# Reading a minibinder's interface with carboxylesterase NlhH

Our target was carboxylesterase NlhH from the PVC group.

Target sequence: MKRFCRLMIGIVLVAASMEHASSIMAQPPFAPAQKNVAYDDQDKSQVLDVYQTKSEKPAPVMVYIHGGGWRGGSKNQIPGWLRQGFEKGLFSVVAVEYRFTNVDPHPAQVNDCVRAIQFIRHNAGKWNLDPQRIGVTGGSAGGHLTLWVALHDDAAEPKSEDPVEQESSRVNCAISFAGPTDWSLLSEIEHKHPAYRQLLGYEPRTSADEMKQDAKDDVSPISFVSDDDPPVMQVHGDHDDIVPIEHAKKMDQKLQEAGVKSELLIIPGGNHGVAGAGPQVTDRATAFVKEYLLSP

Starting minibinder: DDDDEPEDFEDISDTLLYEKLLINKIQAEESAKDPELKKELRKSLDKFIKEAAESIKKVKNPKLKAAMQKILDEIKELRK

Predicted structure:
Amino acid sequence: MKRFCRLMIGIVLVAASMEHASSIMAQPPFAPAQKNVAYDDQDKSQVLDVYQTKSEKPAPVMVYIHGGGWRGGSKNQIPGWLRQGFEKGLFSVVAVEYRFTNVDPHPAQVNDCVRAIQFIRHNAGKWNLDPQRIGVTGGSAGGHLTLWVALHDDAAEPKSEDPVEQESSRVNCAISFAGPTDWSLLSEIEHKHPAYRQLLGYEPRTSADEMKQDAKDDVSPISFVSDDDPPVMQVHGDHDDIVPIEHAKKMDQKLQEAGVKSELLIIPGGNHGVAGAGPQVTDRATAFVKEYLLSP
Amino acid sequence: DDDDEPEDFEDISDTLLYEKLLINKIQAEESAKDPELKKELRKSLDKFIKEAAESIKKVKNPKLKAAMQKILDEIKELRK
């Protein structure tokens, strides 16, 4: 069946049957076609997994960046709404691993995620991915990394001897779940969560005033908001005691002031686990992807 | 070779709960090394332990539930 369909349906039927082809194509099970592919050689954690949807044309891709306080978690922790989008043939998925703070502090994590985007773009033809339709998403620390990569200036180095570094790091959209955005918000409450300080290489009880301002600015995605940034969606609980809602509200305000498409979905009574988040939230995330990644 | 790691997160709340457990494990590890931090984090960590125990009971995927419980047990041990 597959060989005959590909052989017998040449160029002539592609245009006439595009709507029909998309409705018929069964998707493979949600499993990596490529597993633990190294995008760099500095640490064993610099790997990614590629979940390739079956598509006649290069597929859009959602890049997943996991959370875990920049010190734990795994690229295997892919949320079900991404699996469901894959199973519907909407996009391929690439799940990224990165160096944790016990290996290197910031900027190791953001540099790894930037390089992963460049590496995905460099290998897009090999994996039947569309290098012009890359979205990024993640939760918690992964939400931070998602926004940092999406809003930071393009990392492309056209004259680099490394062809991966020549690729653009820009993405088409970003969806952050409970991601921190602004280290200027460190306070008595945030002082109790050492991961924010450890990310910058500081001791857990270091005063916010003793931390270098340029380090706090560099780690904070809100520092990079500009009018050429892609559309952003944030989902955040208003009772989050690990990442105060002010992170999301300030980011939303800054994005809107810059003229960037910004959507903030607040979960009433939600904590860091986003209690009360259900299909309506992930349906909205899927609709956001359809609007900003899947549209021509 | 990654059989023991949790997968198949059906609900975004399960993904974020797992990440919240990992963050609180960081806090527990740091407080175990630092008596001043242990004092500062005692109440919040005890509150988290109670809330996480209730949230984990509601997790439907048995492999994920077991992985979450393992992390919670590590947090309880570190908190001692």

Every structure and every change in binding here was predicted by computation, not measured.

## The first helix and the glycine-rich loop

Our first variant combined D4F and E19D. Binder Asp4, in the N-terminal loop, had no lasting partner, while Glu19, on the first helix, hydrogen-bonded to the backbone of target Gly67. The pair was predicted to be tolerated, and the starting design remained the running best. Phe4 only grazed target Asn76 and Gln77, and Asp19 rested against Gly67 and Ser140. A shorter acid could apparently serve here, even without that hydrogen bond.

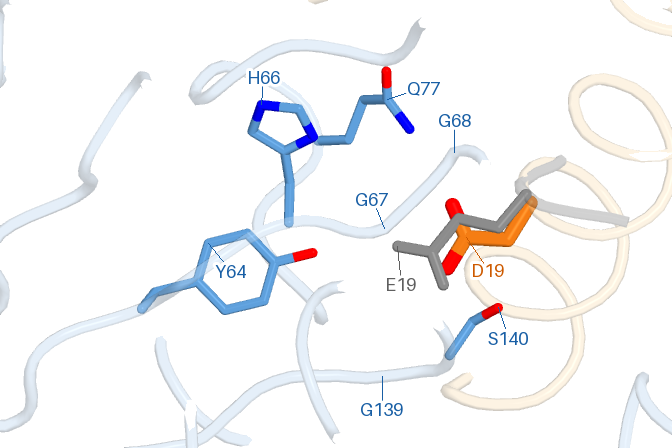
E19D, with the old side chain in gray, the new one in orange, and target residues including Gly67, Gln77 and Ser140 in blue. Only one of the repeated predictions is pictured each time, with dashes for its possible hydrogen bonds; some don't hold up in repeat predictions, and the text doesn't count them.

Next came Y18N with I26E. Binder Tyr18 lay against target Gln77, and Ile26 against Gly69 and Arg71. This variant was predicted to be severely damaging, and the binder could not be placed reliably. Both substitutions traded packing surface for polar groups, a plausible cost beside glycines, though we could not separate their effects.

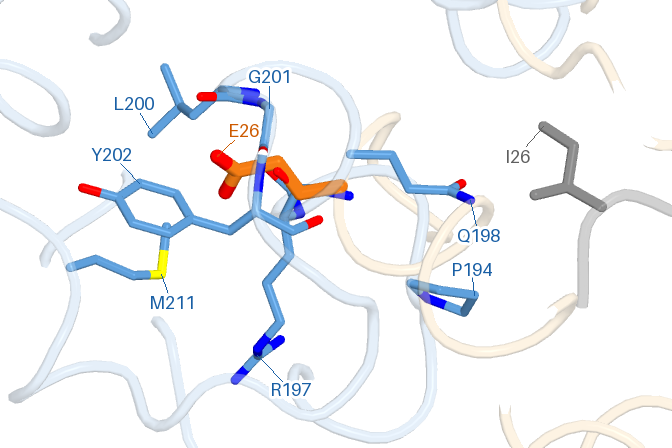
I26E, overlaid on the earlier design's pose, with target residues including Pro194, Tyr196 and Gln198.

E19G and K20T changed neighbouring binder residues: Glu19, bonded to target Gly67, and Lys20, which leaned on Ile242 and His272. Together they were predicted to be highly damaging. No dependable pose emerged. Glycine removes the acid and tends to destabilize helices, and threonine lacks lysine's reach, so either could have contributed.

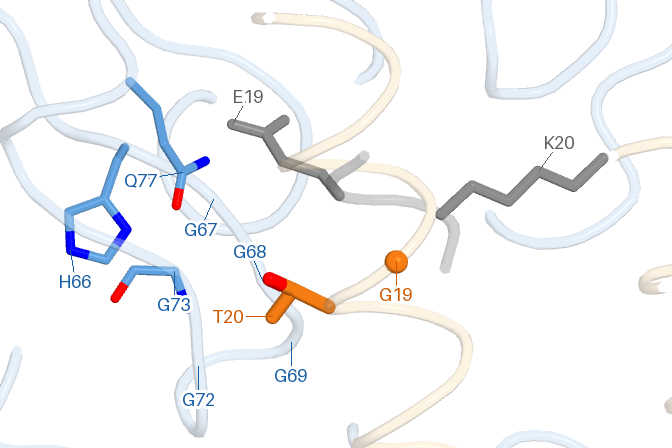
E19G and K20T on the earlier design's pose, with target residues including Gly67, Gly68 and Gln77.

Another variant paired E19G with E10T. Beyond Glu19's bond to target Gly67, this involved only binder Glu10's faint touch on Gly80. The prediction was again severely damaging, with the binder's position unresolved. Since Glu10 made so little contact, suspicion fell on the shared glycine substitution, although it was never tried alone.

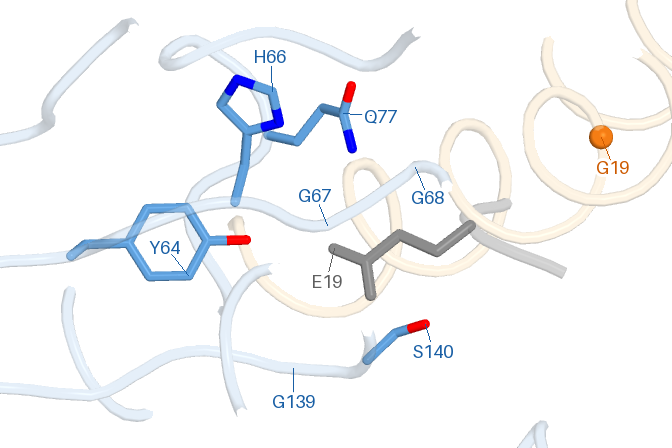
E19G on the earlier design's pose, among target residues including Tyr64, Gly67 and Ser140.

## The flanking arginines

Y18T and L37E took us to both helices. Binder Tyr18 met target Gln77, and Leu37, on the second helix, met Arg205. The combination was predicted to be strongly damaging and gave no trustworthy complex. Threonine offers much less surface than an aromatic ring, and any attraction between glutamate and arginine seemingly failed to make up for lost packing.

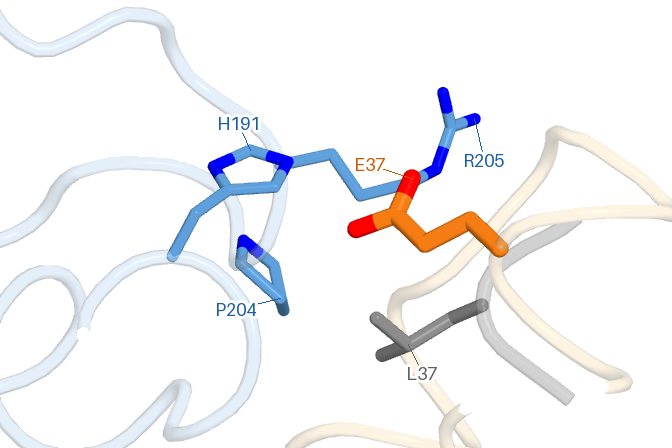
L37E on the earlier design's pose, with target His191, Pro204 and Arg205.

E29Y came alone, at a first-helix residue that only brushed target Arg71. It was predicted to be very damaging, leaving no reliable pose to inspect. Perhaps the negative charge mattered near that arginine, but such a slight contact did not explain so large an effect.

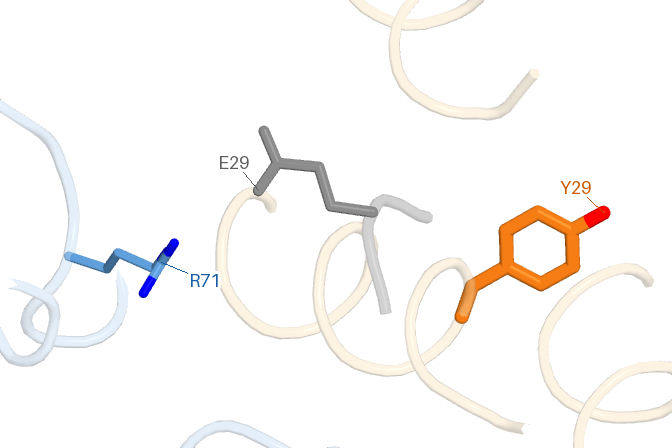
E29Y on the earlier design's pose, beside target Arg71.

## The middle of the first helix

What about I23A? Binder Ile23 sat against target Ile242. Shortening it was predicted to be damaging, though less so than E29Y. Ala23 lost Ile242 and made a hydrogen bond through its backbone to target His193. New contacts elsewhere, including a salt bridge from binder Glu29 to target Arg71, did not compensate, suggesting that position 23 needed hydrophobic bulk.

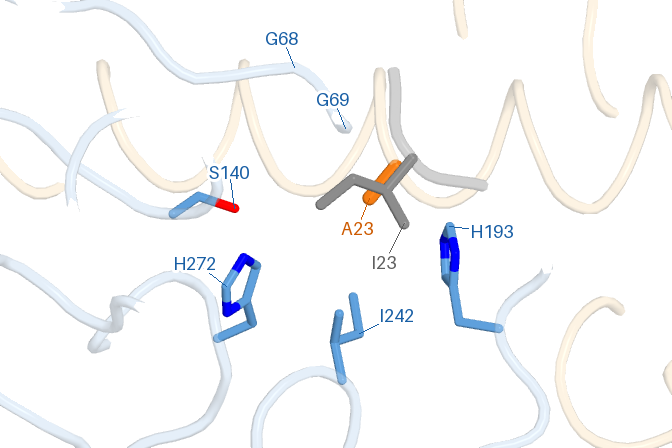
I23A, with target residues including Gly69, His193 and Ile242.

Then came E5D with I23F. Binder Glu5 hardly reached target Ser74, and Ile23, as we saw, touched Ile242. This pair was predicted to be advantageous and became the running best, so both substitutions were carried forward.

Asp5 hydrogen-bonded to Ser74. Phe23 kept Ile242 while reaching target Gly69, Trp70, His193, Ala195 and Tyr196, and binder Glu19 gained a hydrogen bond to target Gln77. The ring probably filled a partly aromatic pocket that isoleucine underfilled. That fitted the alanine result, although Asp5 may have shared the credit.

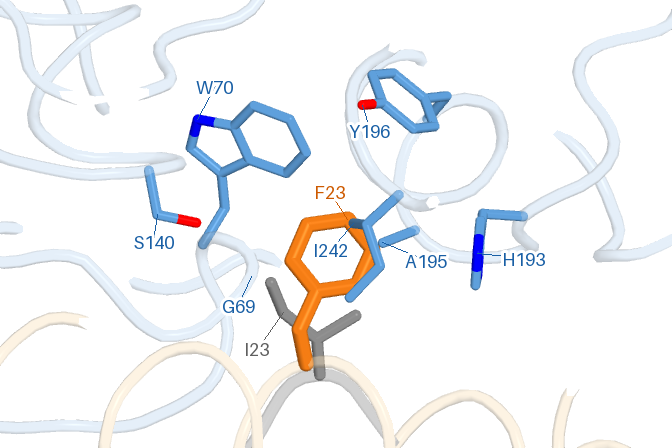
I23F, with target residues including Trp70, His193, Tyr196 and Ile242.

## The surface around target Phe177

On that background we had F9Y and L16N. Binder Phe9 rested on target Gln77, its backbone bonding to Gly80 and Arg83, while Leu16 nestled against Gly139, Phe177 and Gly273. The variant was predicted to be severely damaging. Tyr9 now met target Arg83 and hydrogen-bonded to Glu87, Asn16 retained only Gly273, and binder Glu19 lost its bond to Gln77. A shifted loop, a polar amide on a nonpolar patch, or both could have been responsible.

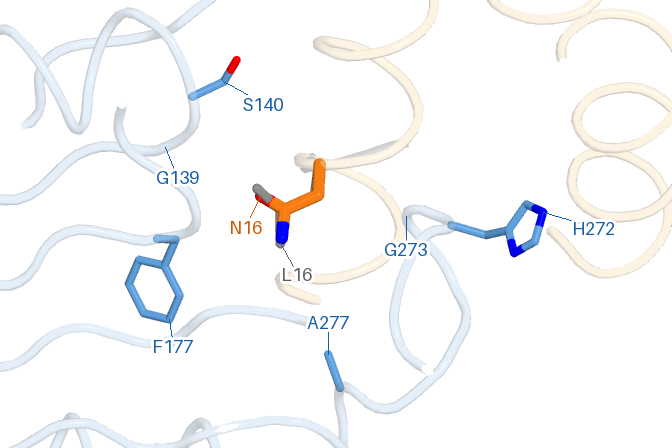
L16N, with target residues including Gly139, Phe177 and Gly273.

D5L and I12W replaced binder Asp5, bonded to target Ser74, and Ile12, seated against Pro79, Phe177 and Thr282. These substitutions were predicted to be strongly damaging. Trp12 kept those partners and added target Trp81, but Leu5 left Ser74 for Gln77, and binder Glu19's bond to Gln77 disappeared. The lost hydrogen bonds may have outweighed the extra packing, or tryptophan may have been too bulky.

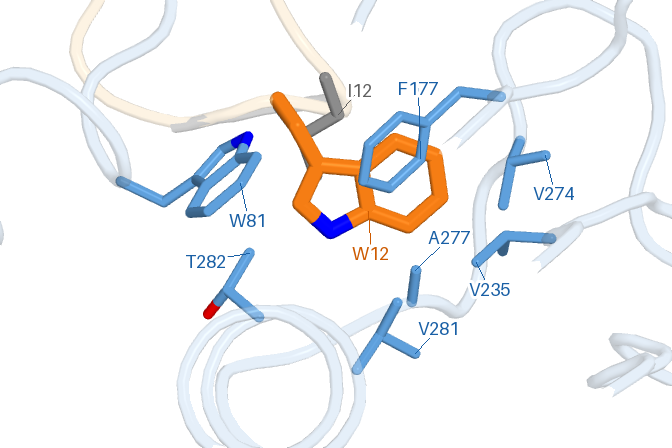
I12W, with target residues including Trp81, Phe177 and Thr282.

L16M arrived with L22Y. Binder Leu16 touched target Gly139, Phe177 and Gly273, and Leu22 touched Gly68. The predicted effect was highly damaging. Both new residues reached further, Met16 to target Val274 and Tyr22 to Gly72 and Gly73. Yet binder Glu19 lost its bond to Gln77, and Phe23 lost Tyr196. The longer side chains may have nudged the helix out of its seat.

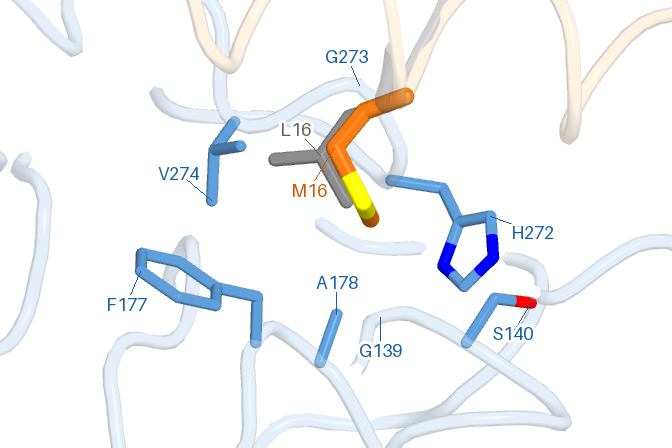
L16M, with target residues including Gly139, Phe177 and Val274.

L16V and E19D altered that same leucine over target Phe177, along with binder Glu19, which by now hydrogen-bonded to Tyr64, Gln77 and the Gly67 backbone. This pairing, too, was predicted to be severely damaging. Val16 held only Gly273, Asp19 touched Gly67 and Ser140 without those bonds, and binder Phe23 lost Tyr196. Our first variant had accommodated E19D, which pointed toward valine, though glutamate's length may have mattered more in this background.

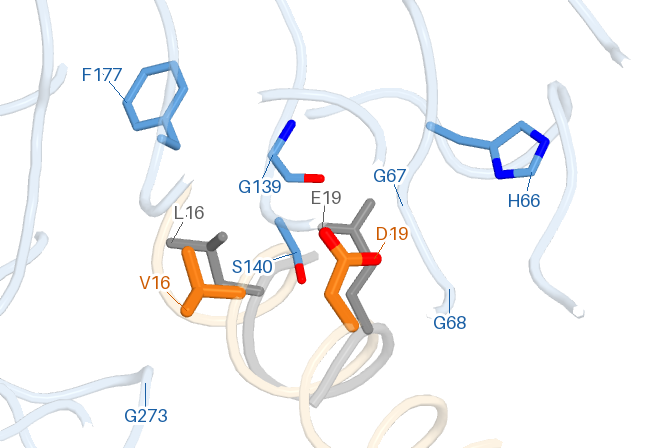
E19D and L16V, with target residues including Gly67, Ser140, Phe177 and Gly273.

## The second helix

L41Y changed a single binder residue, a leucine lying against target Pro194. It was predicted to be advantageous, and it joined E5D and I23F in the running best. Tyr41 kept Pro194, lay along target Lys192 and hydrogen-bonded to that lysine's backbone. Elsewhere, binder Leu37 gained target Pro204, and Glu10 formed a backbone bond with Gly80. Here we could credit one substitution, probably because tyrosine offered both a ring for packing and a hydroxyl for the exposed backbone.

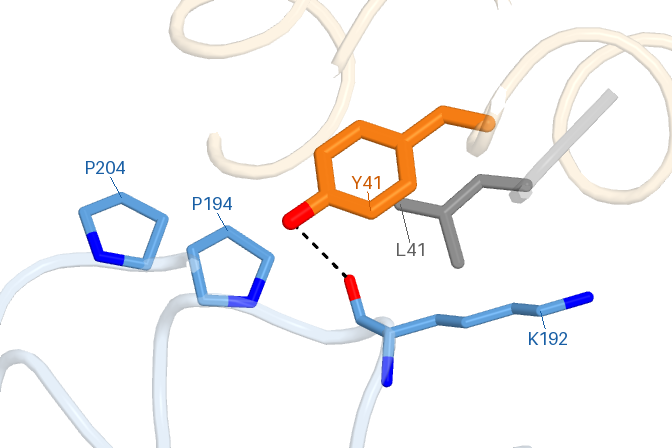
L41Y, with target Lys192, Pro194 and Pro204.

## The target loops around His272 and Gly80

S13Q and K20R returned us to the first helix, where binder Ser13 skimmed target Gly273 and Lys20 contacted Ile242 and His272. The variant was predicted to be tolerated, and it was not carried forward. Gln13 reached target Val274 and bonded to the Ala277 backbone, while Arg20 lay against Asn271 and His272. Those gains may have been offset in the binder's loop, where Asp2 lost its links to target Lys75 and Asn76, and Glu10 its bond to Gly80.

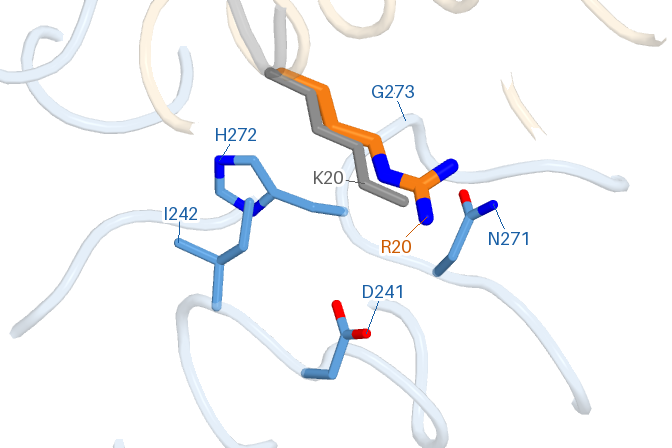
K20R, with target residues including Ile242, Asn271 and His272.

F9S was paired with E40D. Binder Phe9 covered target Gln77 and shared a backbone bond with Gly80, whereas Glu40 scarcely met Lys192. The prediction here was damaging. Ser9 only grazed Gly80, Asp40 had no stable partner, and binder Asp2 and Asp5 also lost contacts. Phenylalanine probably helped seat the whole loop, although E40D's share was unknown.

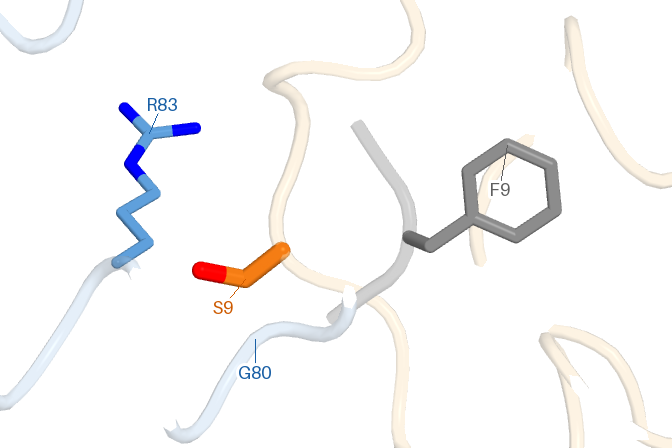
F9S, with the old binder overlaid on the new pose, near target Gly80 and Arg83.

## The sites at target Gly67 and Arg205

E19L put a nonpolar side chain where binder Glu19 had bonded to target Tyr64, Gln77 and Gly67 and touched Ser140. On its own, it was predicted to be severely damaging, and no credible pose remained. Leucine suits a helix and has similar bulk, so the likeliest loss was the carboxylate itself, in agreement with the glycine variants.

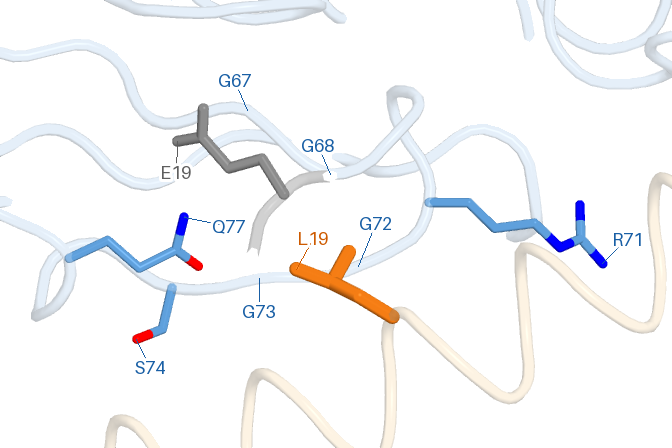
E19L on the earlier design's pose, with target residues including Gly67, Ser74 and Gln77.

L37I exchanged binder Leu37, which rested on target Pro204 and Arg205, for its isomer. This was predicted to be strongly damaging. Ile37 kept only Arg205, and far away, binder Asp2 and Glu10 lost their bonds to the target. Branching nearer the backbone may have disturbed the helix or its fit, but the local contacts hardly explained the size of the penalty.

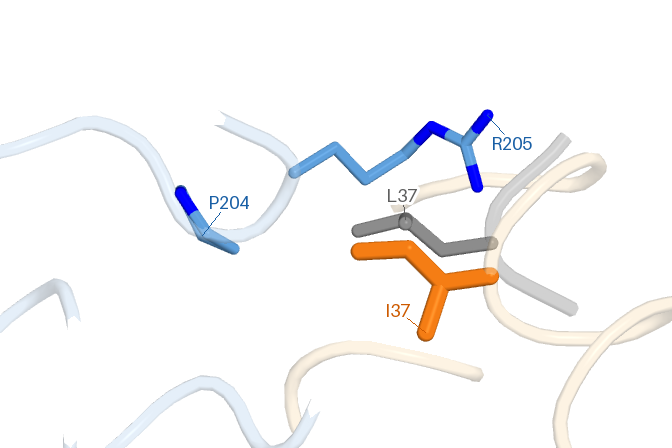
L37I, with target Pro204 and Arg205.

## The whole interface

The best design overall carried E5D, I23F and L41Y. It was predicted to bind better than the start, with a confidently modelled interface.

Final sequence: DDDDDPEDFEDISDTLLYEKLLFNKIQAEESAKDPELKKEYRKSLDKFIKEAAESIKKVKNPKLKAAMQKILDEIKELRK

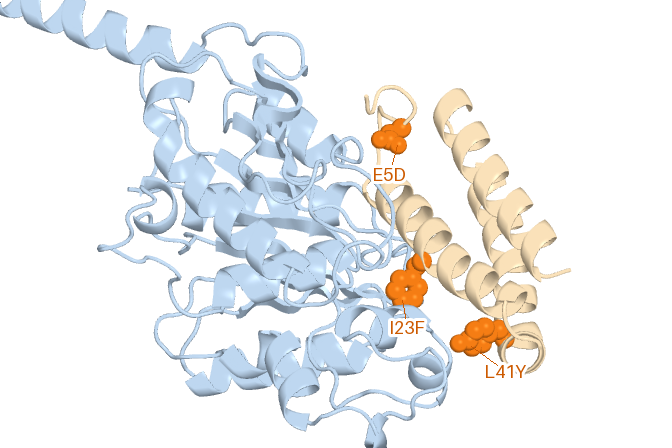
The final complex, with the target in pale blue, the binder in pale orange, and side chains that differ from the start as orange spheres.

So what did this target want? At the centre, the predictions favored an acid at binder position 19, with glutamate reaching target Tyr64, Gly67 and Gln77, and phenylalanine at 23, filling the pocket by Trp70 and Tyr196. Around them, they favored keeping binder Ile12, Leu16, Tyr18, Leu22 and Ile26 for packing, and a long basic residue at 20, although these were only tested in paired substitutions.

Toward the edges, they favored tyrosine at binder position 41 against target Lys192 and Pro194, leucine at 37 against Pro204 and Arg205, and glutamate over tyrosine at 29. In the binder's loop, the paired variants pointed to phenylalanine at 9 and aspartate at 5.

The things to avoid, on these predictions, were removing the acid at 19, shrinking 23, changing the branching at 37 and, less certainly, replacing Leu16 or enlarging 12 and 22. Touching more of the target was no help in variants that also gave up the central hydrogen bond to Gln77.